A nanobody against a cyanobacterial DUF433 protein

The surface covered by the binder, on a DUF433 domain-containing protein from Cyanophyceae, was made of several helices and their neighbouring loops. It included an acidic patch, a loop with basic and aromatic side chains, and a helical stretch rich in small residues. All structures and binding outcomes here were computed predictions, not measurements.

Target: MSRTQVSTEHISINPEIRFGKPCITGTRIAVIDIVNCYLNLSESLEDIAKDYNLSLASVHAAMAYYYDHREELEIRRAEGEAFAQDFAKNNPSLLQEKLRNLKGE

Starting nanobody: EVQLVESGGGVVQPGGSLRLSCAASGSISNVLRMAWYRQAPGKQRELVALIVFDGRTRSADSVKGRFTISRVNAKDTVYLQMNSLRPEDTALYYCYMNVDTRFDNPDYWGQGTLVTVSS

Co-folded model of the target and the binder:
Amino acid sequence: MSRTQVSTEHISINPEIRFGKPCITGTRIAVIDIVNCYLNLSESLEDIAKDYNLSLASVHAAMAYYYDHREELEIRRAEGEAFAQDFAKNNPSLLQEKLRNLKGE
Amino acid sequence: EVQLVESGGGVVQPGGSLRLSCAASGSISNVLRMAWYRQAPGKQRELVALIVFDGRTRSADSVKGRFTISRVNAKDTVYLQMNSLRPEDTALYYCYMNVDTRFDNPDYWGQGTLVTVSS
Repeated sequence: MSRTQVSTEHISINPEIRFGKPCITGTRIAVIDIVNCYLNLSESLEDIAKDYNLSLASVHAAMAYYYDHREELEIRRAEGEAFAQDFAKNNPSLLQEKLRNLKGE
Repeated sequence: EVQLVESGGGVVQPGGSLRLSCAASGSISNVLRMAWYRQAPGKQRELVALIVFDGRTRSADSVKGRFTISRVNAKDTVYLQMNSLRPEDTALYYCYMNVDTRFDNPDYWGQGTLVTVSS
């Protein structure tokens, strides 16, 4: 496999910030905050960037992160344990979701 | 359980003013975003004004210069000062808050307060 990795990071996780939720690097703005505004409140990504004083690139990176990690993010919410998120990331969550042992919803 | 309670709605003549307030009925902390939305009969709910955790605000173009959102940092209270009211501002006004918790980011919505602008 040959891929060139870009070293620029828009998203980071710090256990001391937002209970360890993925955030825009250097801020307290979580990926899920961006997702809520865009998908649930129907705000434009441009307005979201202005409202939070973020680059448009970071806002788009948050949406990309969400779509790439959607199952992990949903399991984290369902399990009710912020610090158990490493388990979801290290064990593909699709199988665990299908076992229906999280919330039963 | 947190409930948001709006007050300050009523009937007012065009050009008049009203001040809406919204308070949480329970303990609420780590508020990330507060806003006012409105919905007129037969219309979609629309954003009126918002304030985010660092104090930045935005108002909809239709109310810019006339409506001001504000908050009291030591209270779970958000206000909407409505000046130069017009008949098209008639709507049910909803308070909104988004909160950070260990496991999720709950949204809270009030039941709404009615504002009627008519002669």

Numbering ran sequentially along each chain, without an antibody scheme, and all mutations were in the binder. At the start, its Arg33 and Arg58 faced the acidic patch, CDR2 lay against the target's Asp51 and Tyr52, and CDR3 reached the target's loop from Arg18 to Lys21. This design was the first lead.

Round 1 compared D104T, in CDR3, with the current lead, and predicted binding was about equal. Asp104 had made a backbone hydrogen bond to the target's Lys21, whereas threonine rested against the target's Gly80 and Glu81. One contact may have offset the other. The mutation was not kept.

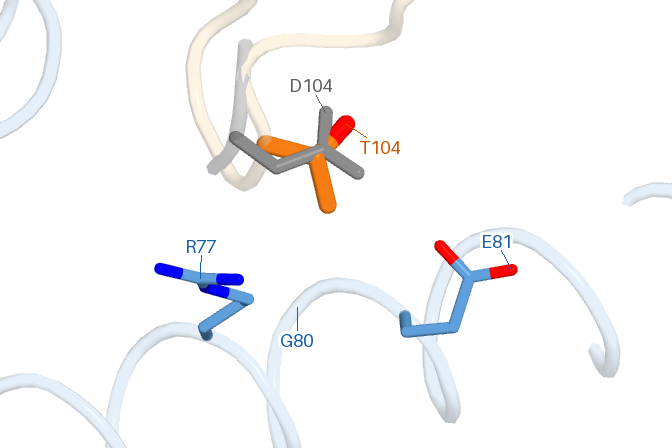
D104T near the target's Arg77, Gly80 and Glu81, with the old binder laid onto the new pose, the old side chain gray, the new one orange and target residues blue. Throughout, dashed lines are the polar contacts of just the one model drawn; some don't hold up in repeat predictions, and the text doesn't count them.

In round 2, introducing L32D, T101E, N105Y and D107Y greatly impaired predicted binding. In CDR1, Asp32 formed a salt bridge with the target's Arg18, which leucine had lain against, but also approached the like-charged target Asp33. Glu101 kept the backbone bond to the target's Lys21. Tyr105 gave up a hydrogen bond to that lysine for contact with the target's Arg77, Gly80 and Glu81, and Tyr107 bonded to its Ile32 and Asp33. The pose shifted and the binder's Asp100 lost its salt bridge to Lys21. No single mutation could be blamed, and all were dropped.

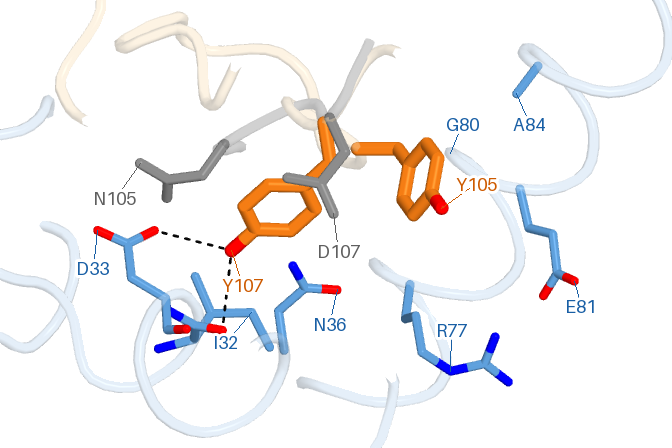
N105Y and D107Y near the target's Ile32, Asp33, Asn36, Arg77, Gly80 and Glu81, with the old binder laid onto the new pose.

Round 3 assessed T57I, and the computed effect was negligible. Neither side chain at this CDR2 position made steady contact with the target, which probably explained the tolerance. Thr57 stayed.

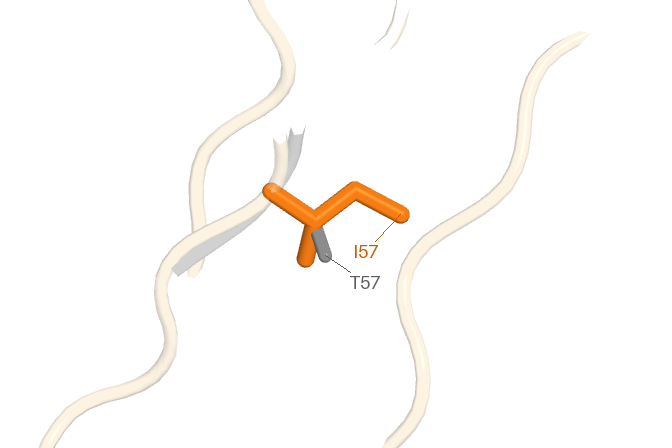
T57I, with the old binder laid onto the new pose and no target residue close enough to draw.

With R58K, Y96W, D100S and N105S in round 4, the expected binding was far looser. No reliable pose emerged, so only the old contacts could be read. Arg58 had formed salt bridges with the target's Glu43, Asp47 and Asp51, and Asp100 with its Arg18 and Lys21. Lysine keeps the charge but lacks arginine's broad guanidinium group, and serine is uncharged, so both sites may have suffered. The set was discarded.

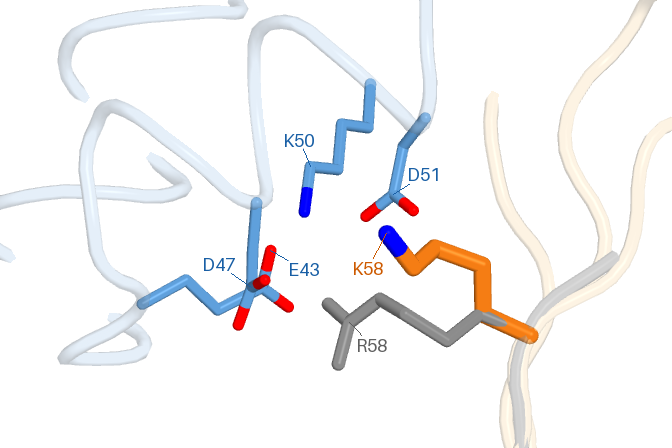
R58K near the target's Glu43, Asp47, Lys50 and Asp51, with the variant laid onto the earlier pose.

In round 5, the N105S variant's predicted affinity was maintained. Asn105 had hydrogen-bonded to the target's Lys21, while the shorter serine only grazed that residue and its neighbours. The bond seemed dispensable here, and N105S alone did not account for round 4. The lead was unchanged.

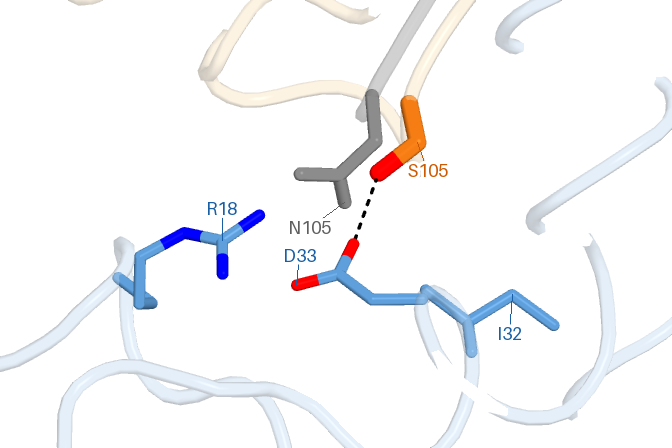
N105S near the target's Arg18, Ile32 and Asp33, with the old binder laid onto the new pose.

Round 6 set L50N, F53W, R58Y and Y96D against the current lead, and predicted binding was much worse, with no dependable pose. Leu50 had rested on the target's Asp51, Phe53 on its Ile29 and Tyr52, and Tyr96 on its Leu41. Besides disturbing this packing, the set took a positive charge from the acidic patch and added a negative one, a plausible cost. None was kept.

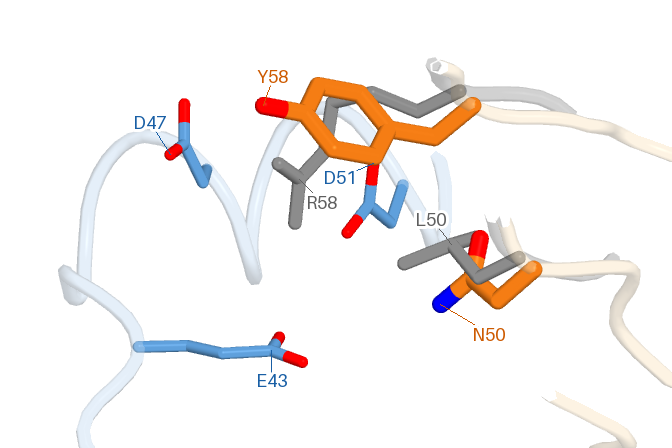
R58Y and L50N near the target's Glu43, Asp47 and Asp51, with the variant laid onto the earlier pose.

When introduced alone in round 7, L50F weakened predicted binding. Phenylalanine still met the target's Asp51, but the pose moved. The binder's Phe53 left the target's Ile29, Arg33 left its Cys37, and Arg56 lost a hydrogen bond to the Asp51 backbone. New contacts from the binder's Tyr37 did not compensate. The ring was probably too bulky for this spot, and Leu50 stayed.

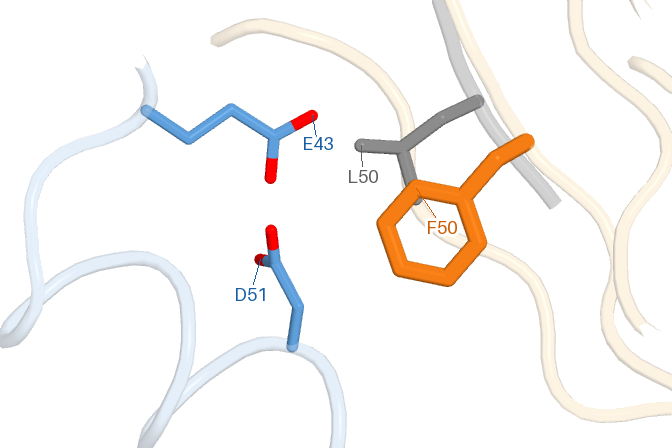
L50F near the target's Glu43 and Asp51.

Round 8 assessed L32F, and the computed verdict was unfavorable. Leucine had touched the target's Arg18, while phenylalanine also reached its Ile29, Asp33 and Tyr52. The binder's Arg58, however, lost its salt bridge to the target's Asp47. Extra contact in CDR1 may have come at the expense of charge pairing elsewhere. Leu32 stayed.

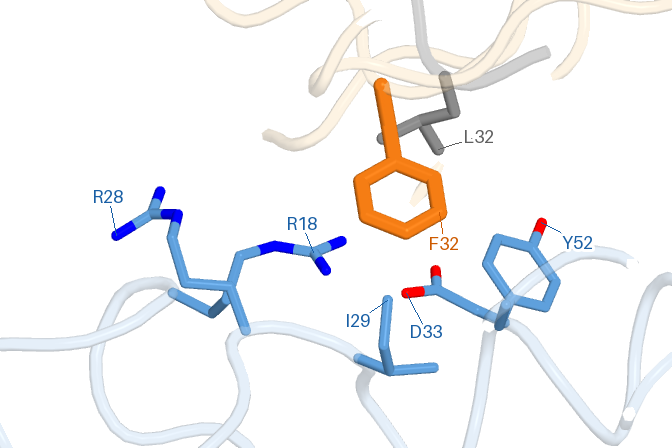
L32F near the target's Arg18, Arg28, Ile29, Asp33 and Tyr52.

With R58N, Y96W, D100Q and R102F in round 9, binding was expected to be much looser, and the complex could not be placed with confidence. Neutral amides could not reproduce the salt bridges of Arg58 and Asp100. Tyr96 had hydrogen-bonded to the target's Asn36 and Arg102 had leaned on its Phe19, so those changes could also have contributed. The set was dropped.

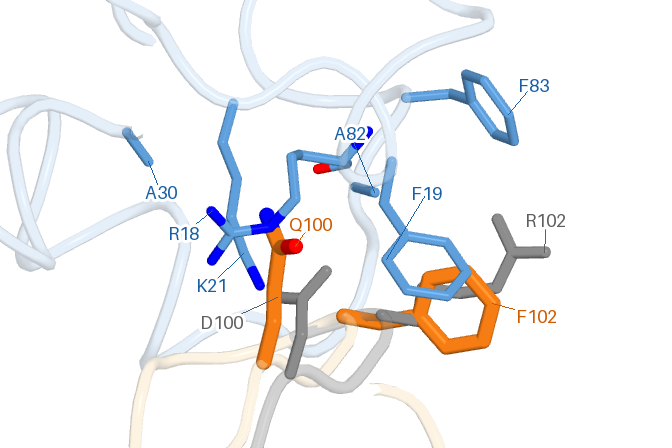
D100Q and R102F near the target's Arg18, Phe19, Lys21 and Phe83, with the variant laid onto the earlier pose.

In round 10, predicted affinity fell sharply for the variant with L50F, R58H, D104Y and N105Y, which gave no trustworthy pose. L50F had already been unfavorable alone, and histidine, mostly neutral, was probably a poor partner for the acidic patch. The tyrosines added bulk where smaller residues had bonded to the target's Lys21. The lead remained.

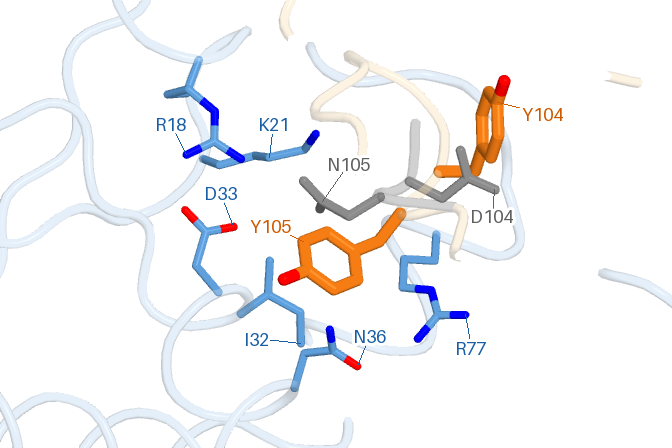
N105Y and D104Y near the target's Arg18, Lys21, Ile32, Asp33, Asn36 and Arg77, with the variant laid onto the earlier pose.

Round 11 compared D107Y with the current lead, and modelled binding was roughly equivalent. Asp107 had hydrogen-bonded to the target's Asn36. Tyrosine lay against that residue and bonded to the target's Asp33 and Ile32 backbone, but the binder's Asp104 and Asn105 lost their bonds to the target's Lys21. Gains and losses appeared to cancel, and Asp107 stayed.

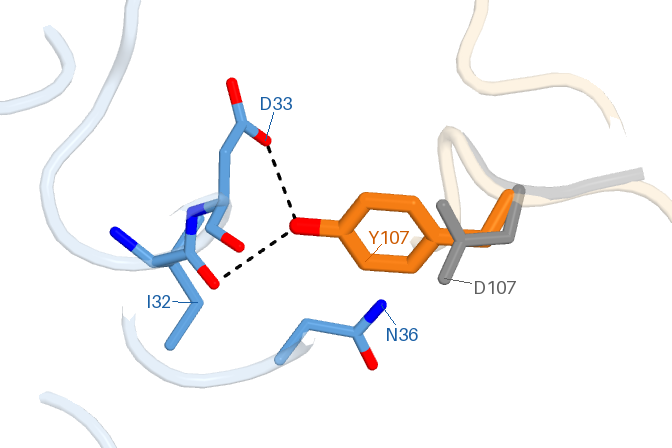
D107Y near the target's Ile32, Asp33 and Asn36, with the old binder laid onto the new pose.

In round 12, introducing R33K, L50Y, R58Y and N98L severely impaired predicted binding and left the pose uncertain. The set replaced both Arg33, which had paired with the target's Glu43, and Arg58, and it enlarged position 50. Asn98 had only brushed the target's Asn36. Every variant lacking Arg58 had now lost a clear pose, which suggested an anchoring role, although that residue was never changed alone. The set was discarded.

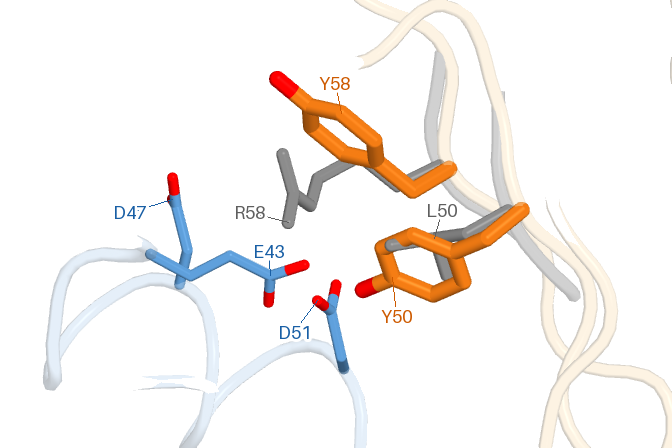
R58Y and L50Y near the target's Glu43, Asp47 and Asp51, with the variant laid onto the earlier pose.

Round 13 assessed N98E, R102P, D104T and P106I, all in CDR3, and the computed verdict was favorable. Glu98 gained a hydrogen bond to the target's Asn36, despite sitting near its negative Asp33. Pro102 kept contact with the target's Phe19 and reached its Leu102, and Thr104 settled against its Gly80. Ile106 met the target's Ala84, where proline had made no steady contact. The pose shifted, and the binder's Asn105 traded the target's Lys21 for Arg18 and Asp33. The loop may have fitted the helix better, but no one mutation could be credited, and D104T alone had been neutral. All four were carried forward in the new lead.

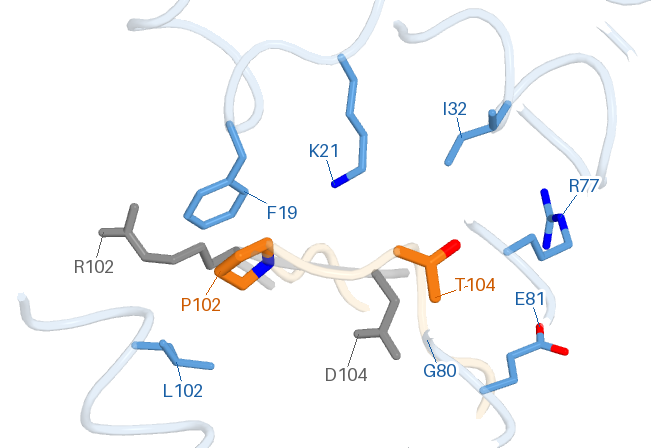
R102P and D104T near the target's Phe19, Lys21, Arg77, Gly80, Glu81 and Leu102, with the old binder laid onto the new pose.

With T101V in round 14, predicted binding was tighter. Valine has nearly the shape of threonine, with a methyl in place of the hydroxyl, and the backbone bond to the target's Lys21 persisted. The binder's Thr104 and Asn105 regained bonds to that lysine, and Ile106 reached the target's Glu81. The benefit seemed indirect, perhaps through better seating of the loop. This variant became the current lead.

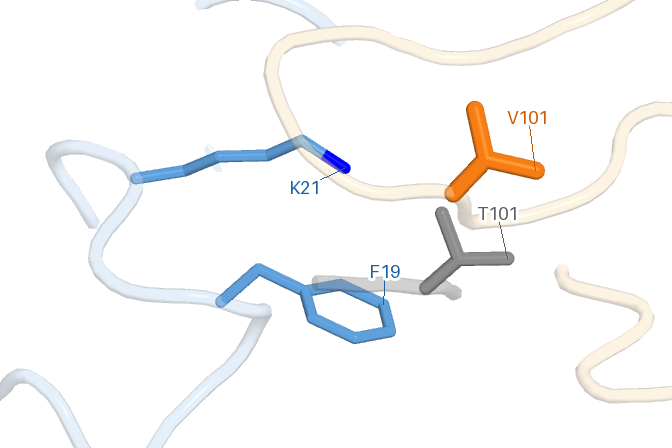
T101V near the target's Phe19 and Lys21.

In round 15, the variant with S29R, L32V, V52F and D100R had far lower predicted affinity. Where Asp100 had paired with the target's Arg18 and Lys21, arginine put a like charge beside Arg18, though it found a salt bridge with the target's Asp33. Arg29 also approached a target arginine. Val32 lost contact with Arg18, Phe52 spread onto the target's Asp51, and the pose shifted. Repulsion was a likely contributor, and the set was dropped.

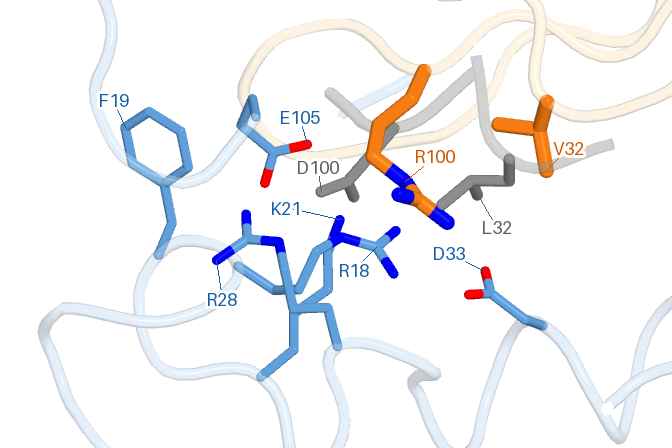
D100R and L32V near the target's Arg18, Phe19, Lys21, Arg28, Asp33 and Glu105.

Round 16 compared N30G with the current lead, and predicted binding was much the same. This CDR1 asparagine had only skimmed the target's Phe19, so glycine apparently removed little, although the binder's Trp109 lost touch with the target's Leu41. Asn30 stayed.

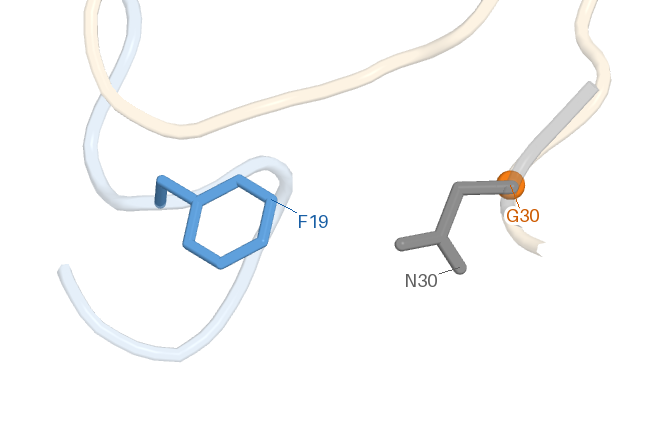
N30G near the target's Phe19.

When introduced in round 17, Y96N reduced predicted binding. Tyrosine had both hydrogen-bonded to the target's Asn36 and lain against its Leu41, and asparagine did neither. Though polar, it probably lacked the reach and the nonpolar face of the ring. Tyr96 stayed.

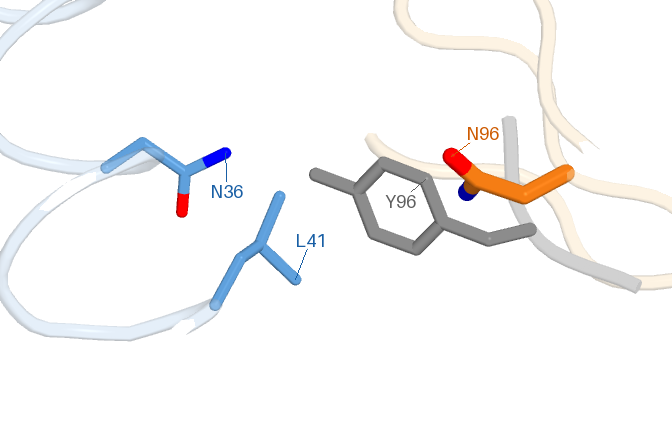
Y96N near the target's Asn36 and Leu41.

Round 18 assessed L32I, E98N, F103L and D107H, and the computed verdict was strongly unfavorable. Ile32 still touched the target's Arg18, and His107, like the aspartate, only grazed its Asn36. Asn98 lost the hydrogen bond to Asn36, and Leu103 no longer reached the target's Phe83. As the pose moved, Arg58 parted from the target's Glu43 and Asn105 from its Lys21. Small losses may have added up, and none of the mutations was kept.

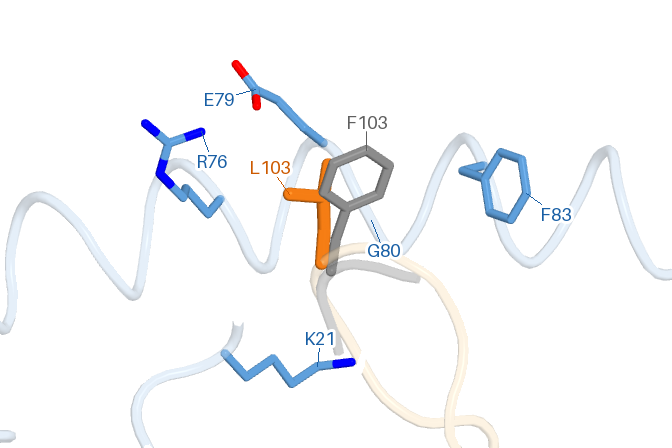
F103L near the target's Lys21, Arg76, Glu79, Gly80 and Phe83.

With F103D in round 19, expected binding held about steady. Phenylalanine had lain along the target's Arg76, Glu79, Gly80 and Phe83, whereas aspartate made only glancing contacts. The contacts did not explain why losing the ring cost so little. Phe103 stayed.

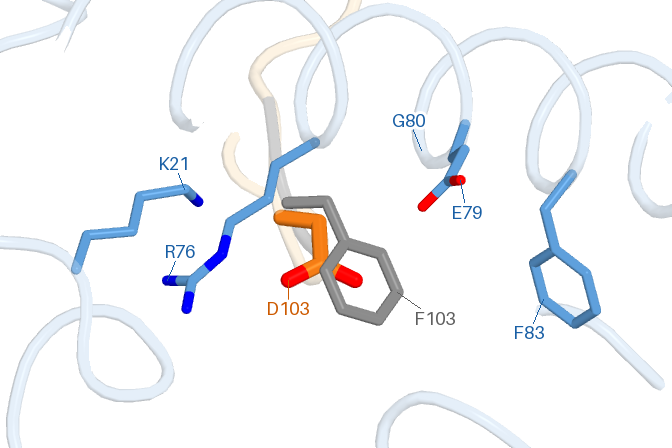
F103D near the target's Lys21, Arg76, Glu79, Gly80 and Phe83.

The best design overall came from round 14 and carried N98E, T101V, R102P, D104T and P106I. It was predicted to bind better than the start, with a confidently modelled interface.

Final nanobody: EVQLVESGGGVVQPGGSLRLSCAASGSISNVLRMAWYRQAPGKQRELVALIVFDGRTRSADSVKGRFTISRVNAKDTVYLQMNSLRPEDTALYYCYMEVDVPFTNIDYWGQGTLVTVSS

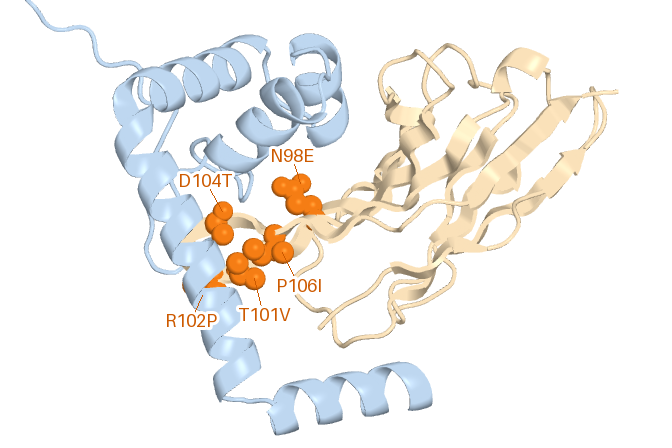
The final complex, with the target pale blue, the binder pale orange and the side chains that differ from the start as orange spheres.

For this target, the predictions favored matching charges at two sites: binder Arg33 and Arg58 at the acidic patch of Glu43, Asp47 and Asp51, and binder Asp100 at the basic Arg18 and Lys21. That evidence came from contacts and combined mutations. Single mutations supported a tyrosine at binder position 96, spanning the target's Asn36 and Leu41, and leucine over phenylalanine at binder positions 32 and 50.

In CDR3, the predictions favored valine at 101 and, as a group, Glu98, Pro102, Thr104 and Ile106, in a loop that held the target's Lys21 while lying along its helix from Arg76 to Ala84. Binder positions 30, 57, 103, 105 and 107 each tolerated a substitution without clear gain. The predictions argued against added bulk at 32 or 50, a short side chain at 96, and sets of mutations that removed Arg58 or Asp100, even when new contacts appeared in exchange.